# Side-chain swaps in a nanobody against an MHC class II antigen

The target is an MHC class II antigen from Cyprinoidei: MHGHILQLCVIQAVASFLHLEPKTATVLRGSEVHFNCSTDETWTVMTWLLGGRPVLSISEVHGPLGTDDSVRTVNHSLSSVSVWELVLMNASFSPTVQELTCELLPTTLSRSTADLFVQEPFHVDVGHVCD

The starting binder is a nanobody, numbered sequentially along its chain: DVQLQESGGGLVQAGGSLRLSCAASGSTSSIFEGGWWRQAPGKEREFVARIVRGVGIRLADSVKGRFTISIDSAENTLALQMNRLKPEDTAVYYCFALLRRFYWGQGTQVTVSS

This is the structural model for those sequences.
């Protein structure tokens, strides 16, 4: 009897996730916009980028490390799932479409992205009101 | 008042190299996190590279294998080494750094000729 085929120990890995929600938001210029980034992955720093520019960095251990004046953050994490909310306090019209990214380090996960669409408020010319 | 001073941009032929530097002045804090984004005329802003000291590095797929990023804590400087440059890398490159808050550079032009 020659050697046994090495039994592969199939480790059923629970798939890690990184979710940024909502994936699309359409808002009026100047509005407050809310996004949640959630993950069950181990991470050290979470960085939020708007159009490639960082606007928020969070240490898993120490909390928010630095923010742009245009954002604030709220921790909604549970014991096994990190959930951080980014609040963009005054949506800019330029550019009218921006990519929001939530990115973890150190991790092998891809970053998670969402699209932000910003519109001008409707304007009514009150000077043309009929008699 | 904290300022980020960018240097190292310019004109280079395809296949060449440039090293961008971004020095933080006016701060008692060391750079903890920093990176580059770029914008070509008529195009959207594009992430290039990010480093968090003692934690890790992320590079855009379009520059992996060609660009490297580092922090020099003694000089309080970010560096982006750009090798094997392509015409597609032509853009204004903006550094950013986290000290006590995020700061942004004014941009430096990189032009890669065929």
């Amino acid at each position: 009897m020659h050697g046994h085929i090495l039994q592969l120990c199939v480790i059923q890995a629970v798939a890690s996730f990184l979710h940024l929600e909502p994936k699309t938001a359409t808002v009026l210029r100047g509005s407050e916009v809310h996004f949640n980034c959630s993950t069950d992955e181990t991470w050290t720093v979470m960085t939020w980028l708007l159009g490639g520019r960082p606007v928020l960095s969070i240490s898993e251990v120490h909390g928010p490390l630095g923010t742009d004046d245009s954002v604030r953050t709220v921790n909604h994490s549970l014991s096994s799932v990190s959930v951080w909310e980014l609040v963009l306090m005054n949506a800019s019209f330029s550019p009218t479409v921006q990519e929001l990214t939530c990115e973890l380090l150190p991790t092998t996960l891809s970053r998670s992205t969402a699209d932000l669409f910003v519109q001008e408020p409707f304007h009514v010319d009150v000077g043309h009101v009929c008699d | 008042d904290v300022q980020l001073q960018e240097s190292g941009g310019g004109l280079v032929q395809a296949g060449g190299s440039l090293r961008l530097s971004c020095a933080a002045s006016g701060s008692t804090s060391s750079i903890f996190e920093g990176g580059w984004w770029r914008q070509a005329p008529g195009k959207e802003r594009e992430f290039v590279a990010r480093i968090v000291r003692g934690v890790g590095i992320r590079l855009a797929d379009s520059v992996k294998g060609r660009f490297t990023i580092s922090i020099d804590s003694a000089e309080n400087t970010l560096a982006l080494q750009m090798n094997r440059l392509k015409p597609e890398d032509t853009a204004v490159y903006y550094c950013f750094a986290l000290l006590r808050r995020f700061y942004w550079g004014q941009g430096t032009q990189v032009t890669v000729s065929s």

All structures here were predicted, and every binding outcome was computed from them rather than measured.

## L to F at position 98

Swapping L to F at position 98, in CDR3, was predicted to diminish binding sharply relative to the starting design, the initial baseline. The binder's L98 had packed against target L65. The variant could not be placed reliably on the target, so its contacts are unknown, but a rigid ring may fit poorly where leucine sat.

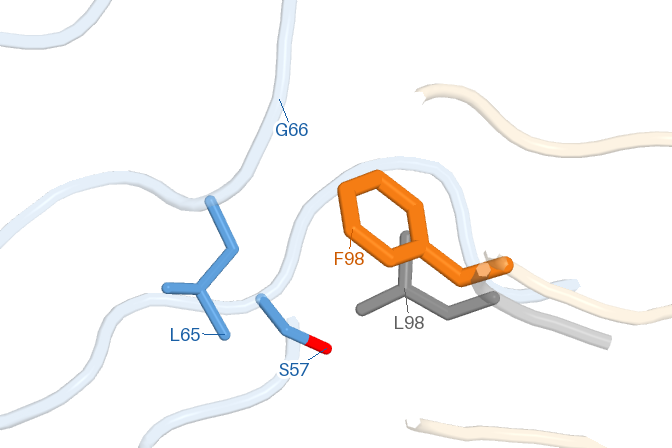
The swap of L to F at position 98 near target S57, L65 and G66, with the old side chain gray, the new one orange and target residues blue. Here and below, any dashes link polar atoms that lie close in one sampled model; the discussion ignores those that don't recur across predictions.

## E to I at position 33

With E to I at position 33, in CDR1, predicted affinity fell steeply. The binder's E33 had formed hydrogen bonds with target T47 and S57. Isoleucine's side chain cannot bond to either hydroxyl, which probably explains why no dependable complex emerged.

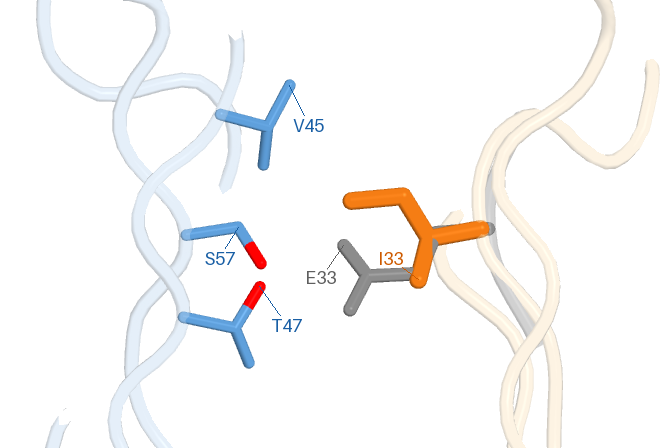
E to I at position 33, overlaid on the baseline pose beside target V45, T47 and S57.

## S to F at position 29

The swap of S to F at position 29, also in CDR1, left predicted binding about the same. Neither side chain made lasting contact with the target, so the ring apparently had nothing to pack against. Elsewhere, binder R58 no longer sat close to the like-charged target R111, with no evident benefit. The baseline kept serine.

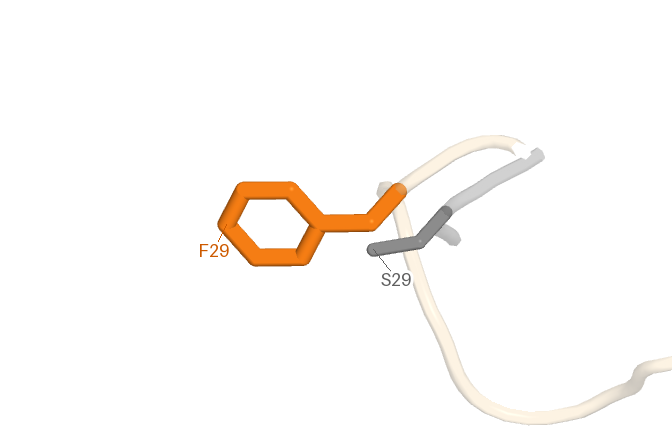
S to F at position 29, with no target residue near enough to draw.

## E to K at position 33

Predicted binding was far weaker with E to K at position 33, and the model found no convincing arrangement for the pair. Glutamate could accept hydrogen bonds from target T47 and S57, whereas lysine is longer, positive and only a donor. Together with the isoleucine result, this suggested that the site favors an acceptor.

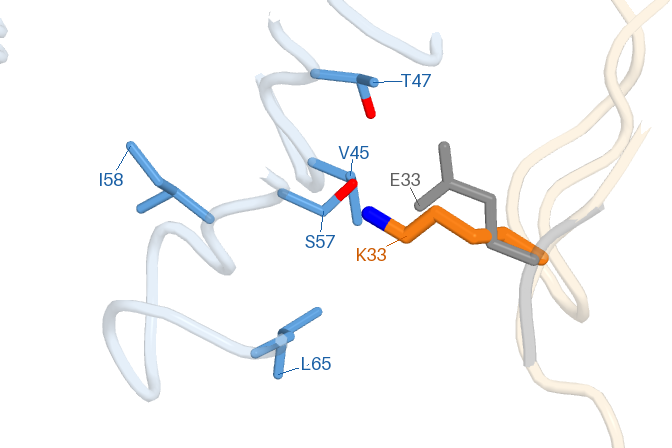
E to K at position 33, overlaid on the baseline pose near target V45, T47, S57, I58 and L65.

## V to M at position 55 and R to L at position 58

Two CDR2 swaps, V to M at position 55 and R to L at position 58, together caused a large decrease in predicted affinity. Binder V55 had rested against target T44 and L105, while binder R58 had packed on target E103 and R111 and formed a salt bridge with E103. Leucine cannot make that bridge, and methionine needs more room than valine. With the complex left uncertain, either swap could have been responsible.

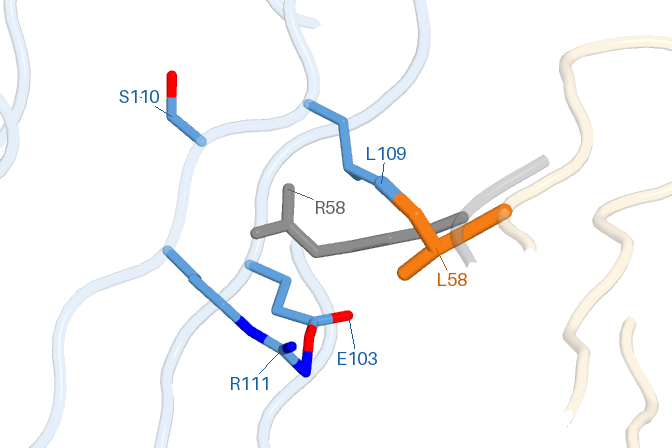
R to L at position 58, with target E103, L109, S110 and R111.

## F to Y at position 96 and L to I at position 98

Combining F to Y at position 96 with L to I at position 98 was predicted to diminish binding greatly. In the baseline, these CDR3 residues lay against target P54 and L65, respectively. The variant gave no trustworthy structure, so the added hydroxyl at 96 and the shifted branch at 98 could not be judged separately.

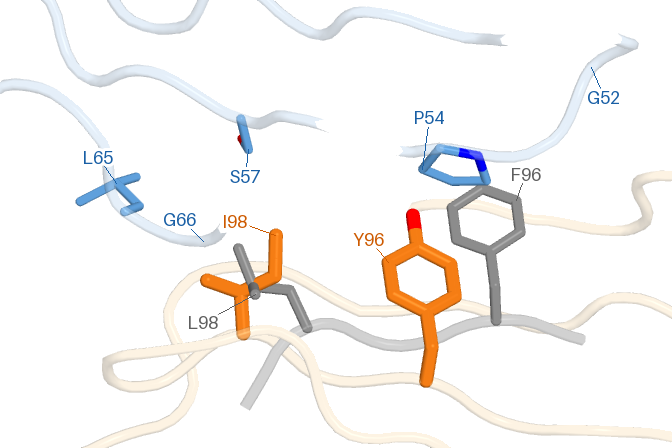
F to Y at position 96 and L to I at position 98, with target G52, P54, S57, L65 and G66.

## R to K at position 58

Predicted affinity decreased with R to K at position 58. Lysine kept the packing and salt bridge with target E103 but no longer touched target R111, and binder R50 lost its hydrogen bond to target T47. Positive charge alone therefore seemed insufficient. Arginine's broad guanidinium group may offer more contact and help hold nearby side chains in place, and the baseline retained it.

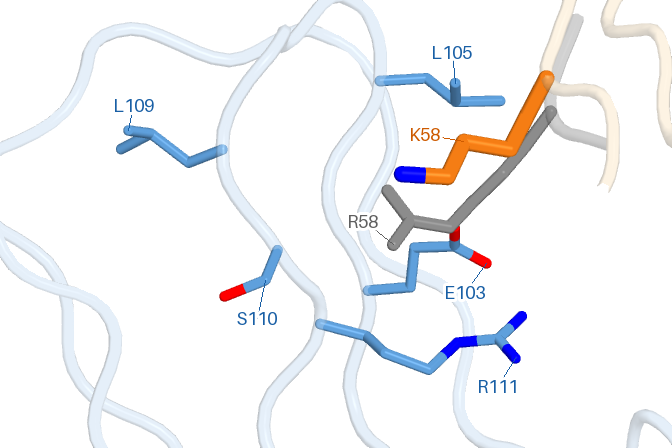
R to K at position 58, with target E103, L105, L109, S110 and R111.

## F to L at position 96

Changing F to L at position 96 made little difference to predicted affinity. Leucine packed against target P54 as phenylalanine had, suggesting that this contact did not require an aromatic ring. The binder's framework W37 gained packing on P54 and a hydrogen bond to the backbone of target G52, perhaps offsetting the smaller side chain. The swap was not carried forward.

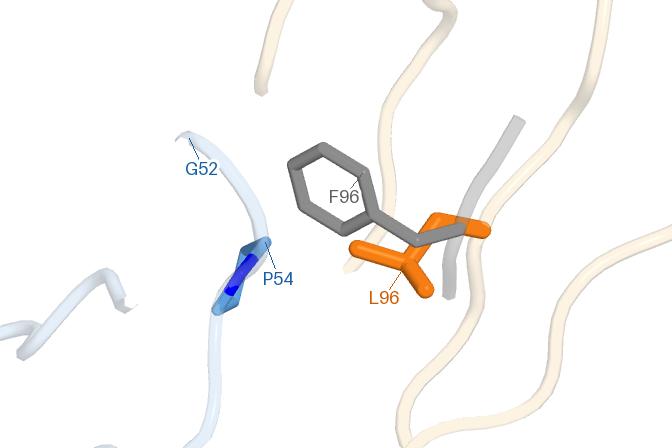
F to L at position 96, beside target G52 and P54.

## F to L at position 32 and V to P at position 55

For F to L at position 32 together with V to P at position 55, predicted binding was much weaker. Binder F32, in CDR1, had covered target V45 and L65, and binder V55 had touched target T44 and L105. Leucine offers less surface, and proline restricts the backbone and could reshape CDR2. The variant's placement was too uncertain to show which mattered.

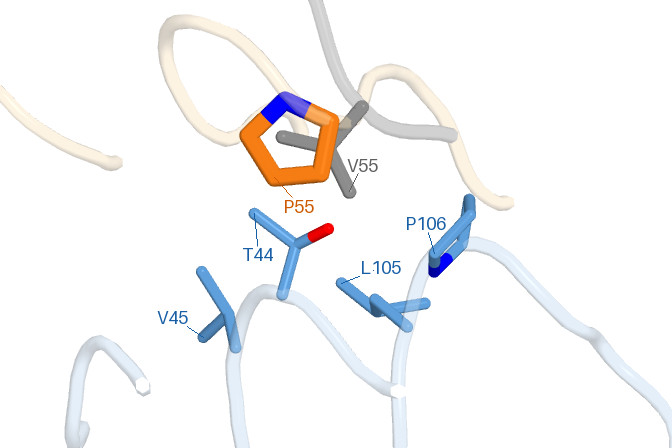
V to P at position 55, with target T44, V45, L105 and P106.

## L to F at position 99

The swap of L to F at position 99, in CDR3, was predicted to boost binding. Neither residue touched the target consistently, but the neighboring binder R100 gained a backbone-to-backbone hydrogen bond with target T67. The ring may have acted indirectly, by changing how the loop sat. This variant became the baseline.

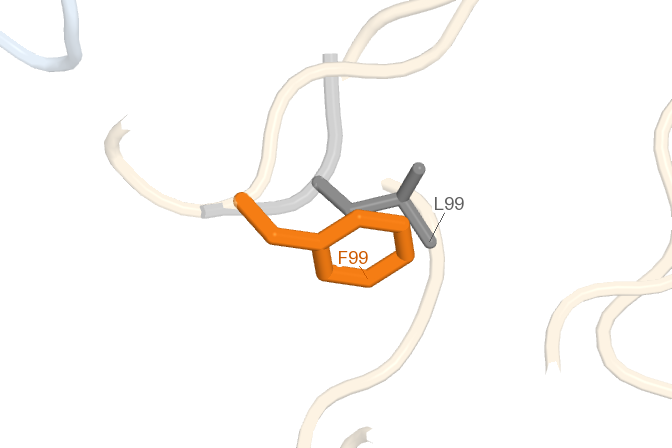
L to F at position 99, with no target residue within drawing range.

## E to K at position 33 alongside F99

Introducing E to K at position 33 into the baseline carrying F99 made predicted affinity fall a long way. Here binder E33 had bonded to target S57, and with lysine no reliable complex formed in the model. The preference for an acceptor apparently survived the change in CDR3.

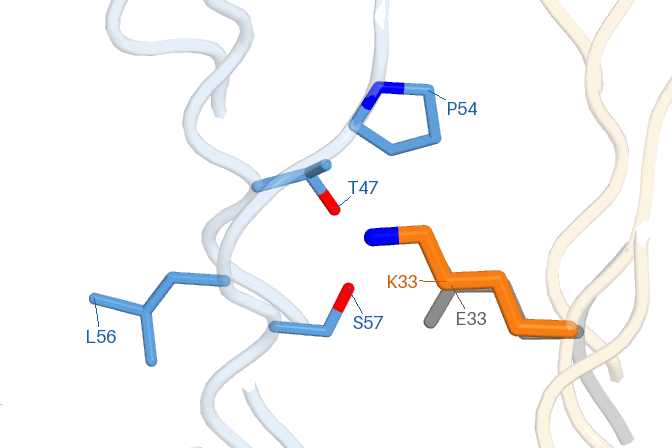
E to K at position 33, overlaid on the baseline pose near target T47, P54, L56 and S57.

## F to Y at position 32 and F to I at position 96

Predicted affinity rose when F to Y at position 32 was paired with F to I at position 96. Tyrosine preserved the packing against target L65, with no hydrogen bond seen for its hydroxyl, and isoleucine preserved that against target P54. Binder W37 also gained contact with P54, as it had alongside L96. That earlier variant brought no gain, so this contact alone was an unlikely explanation. Neither swap could be credited individually, and both entered the baseline.

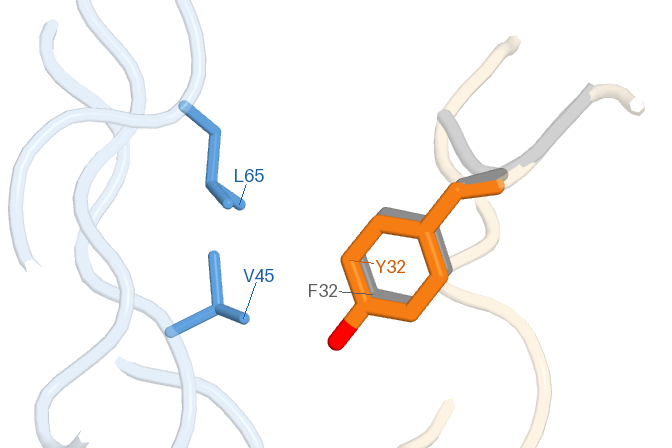
F to Y at position 32, beside target V45 and L65.

## F to T at position 102

A large decrease in predicted affinity followed F to T at position 102, in CDR3. The binder's phenylalanine had spanned target P54, V55 and L56, a nonpolar run along one strand. Small, polar threonine probably could not cover that surface, and the variant had no well-defined position on the target.

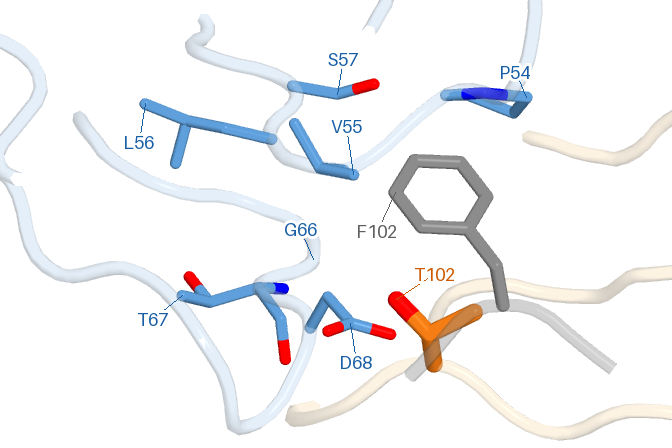
F to T at position 102, with target P54, V55, L56, S57, G66, T67 and D68.

## I to W at position 96

With I to W at position 96, predicted binding was stronger. Tryptophan still packed against target P54, and a broad indole is well suited to lying against a proline ring. The binder's framework contacts shifted too: W37 packed on target R53, E44 bonded to target T96, and R45 bonded to the backbone of target L50. Binder R58 was also no longer close to the positive target R111.

In exchange, the hydrogen bonds from binder W37 to target G52 and from binder R100 to target T67 disappeared. The gain may thus have come from a resettling of the wider interface. W96 joined Y32 and F99 in the baseline.

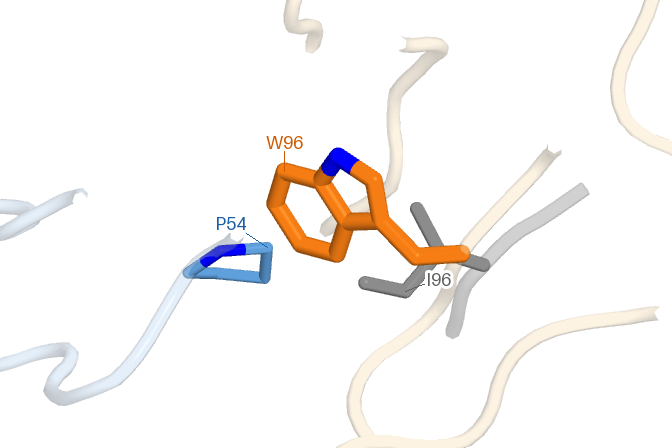
I to W at position 96, beside target P54.

## G to I at position 56

Replacing G with I at position 56, in CDR2, was predicted to diminish binding severely. The binder's glycine had only grazed target L105, so lost contact hardly explained the result, and the variant's structure was too uncertain to interpret. Glycine may allow a backbone turn or a close approach that branched isoleucine cannot.

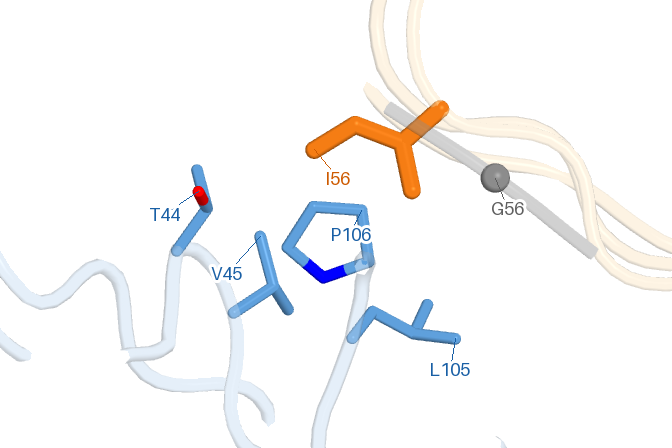
G to I at position 56, with target T44, V45, L105 and P106.

## I to V at position 57

Predicted affinity held roughly steady with I to V at position 57, in CDR2. Both side chains merely brushed target L105, so removing a methyl group probably cost little. Binder E44 added packing against target T96 without a clear benefit, and the baseline kept isoleucine.

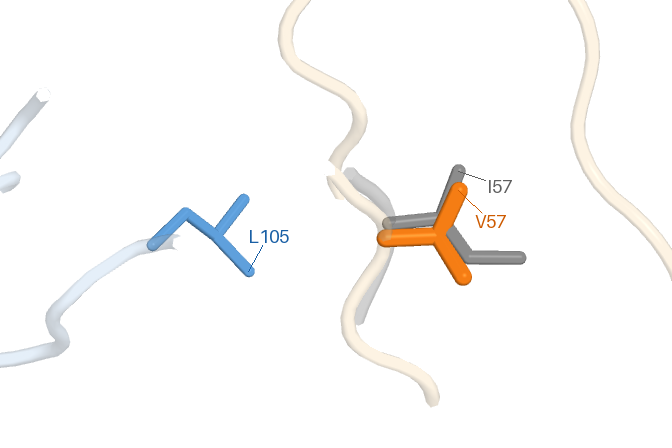
I to V at position 57, near target L105.

## I to S at position 57

The swap of I to S at position 57 left predicted binding essentially unchanged. Serine made the same marginal contact with target L105, while binder W37 and E44 gained packing on target G52 and T96, respectively. Tolerance of both valine and serine suggested that this side chain contributed little. The baseline stayed as it was.

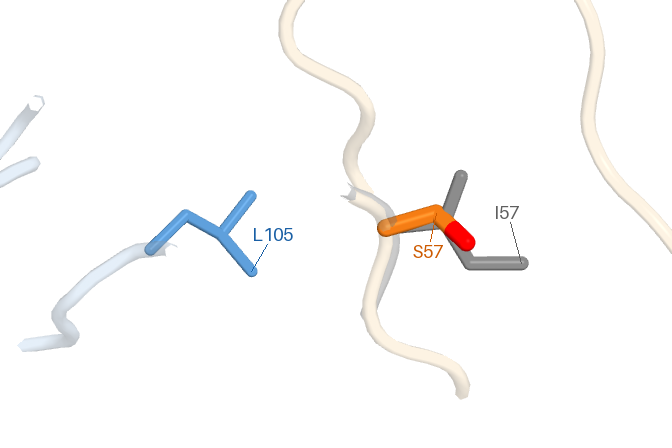
I to S at position 57, near target L105.

## Y to W at position 32 and R to Q at position 58

Predicted affinity fell sharply with Y to W at position 32 plus R to Q at position 58. Binder Y32 had packed against target V45 and L65, whereas tryptophan only skimmed L65. Neutral glutamine touched target E103 and L105 but lacked arginine's salt bridge to E103 and its hydrogen bond to the backbone of target L109. Binder E44 also lost its bond to target T96. Both swapped sites gave up interactions, so the loss could not be assigned to either, and neither swap was kept.

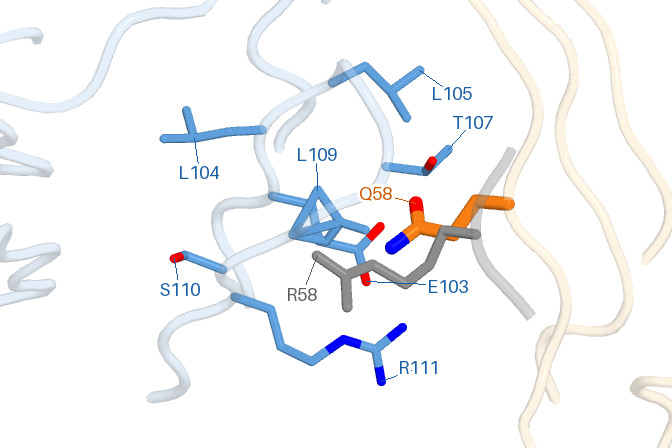
R to Q at position 58, with target E103, L105, L109 and R111 among the residues drawn.

## What this target wants from a binder

The best design carried F to Y at position 32, F to W at position 96 (by way of isoleucine) and L to F at position 99. Its interface was modelled with confidence, and its predicted binding was far stronger than that of the starting design.

Its sequence was: DVQLQESGGGLVQAGGSLRLSCAASGSTSSIYEGGWWRQAPGKEREFVARIVRGVGIRLADSVKGRFTISIDSAENTLALQMNRLKPEDTAVYYCWALFRRFYWGQGTQVTVSS

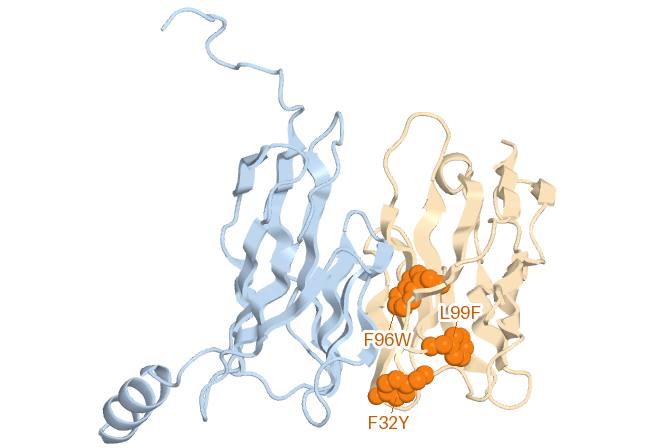
The whole final complex, with the target pale blue, the binder pale orange and side chains that differ from the start shown as orange spheres.

The predictions favored nonpolar cover over the target strand from P54 to L56, with a large ring at binder position 102 and tryptophan the best residue tried at 96. Near target V45 and L65, they favored leucine at binder 98 and tyrosine or phenylalanine at 32. Binder V52 and V55 covered target L105. Phenylalanine was preferred at binder 99, apparently for an indirect effect.

Among polar contacts, the predictions favored glutamate at binder 33, accepting hydrogen bonds from target T47 and S57, and arginine at 58, pairing with target E103. Binder R50 also bridged to E103, and framework W37, E44, R45, F47 and W104 extended the interface, though none of these was varied.

The predictions argued against isoleucine or lysine at binder 33, lysine at 58, threonine at 102, and added bulk at 56 or 98. Swaps at 55 fared poorly but were only tried in pairs, while positions 29 and 57 tolerated change without gain.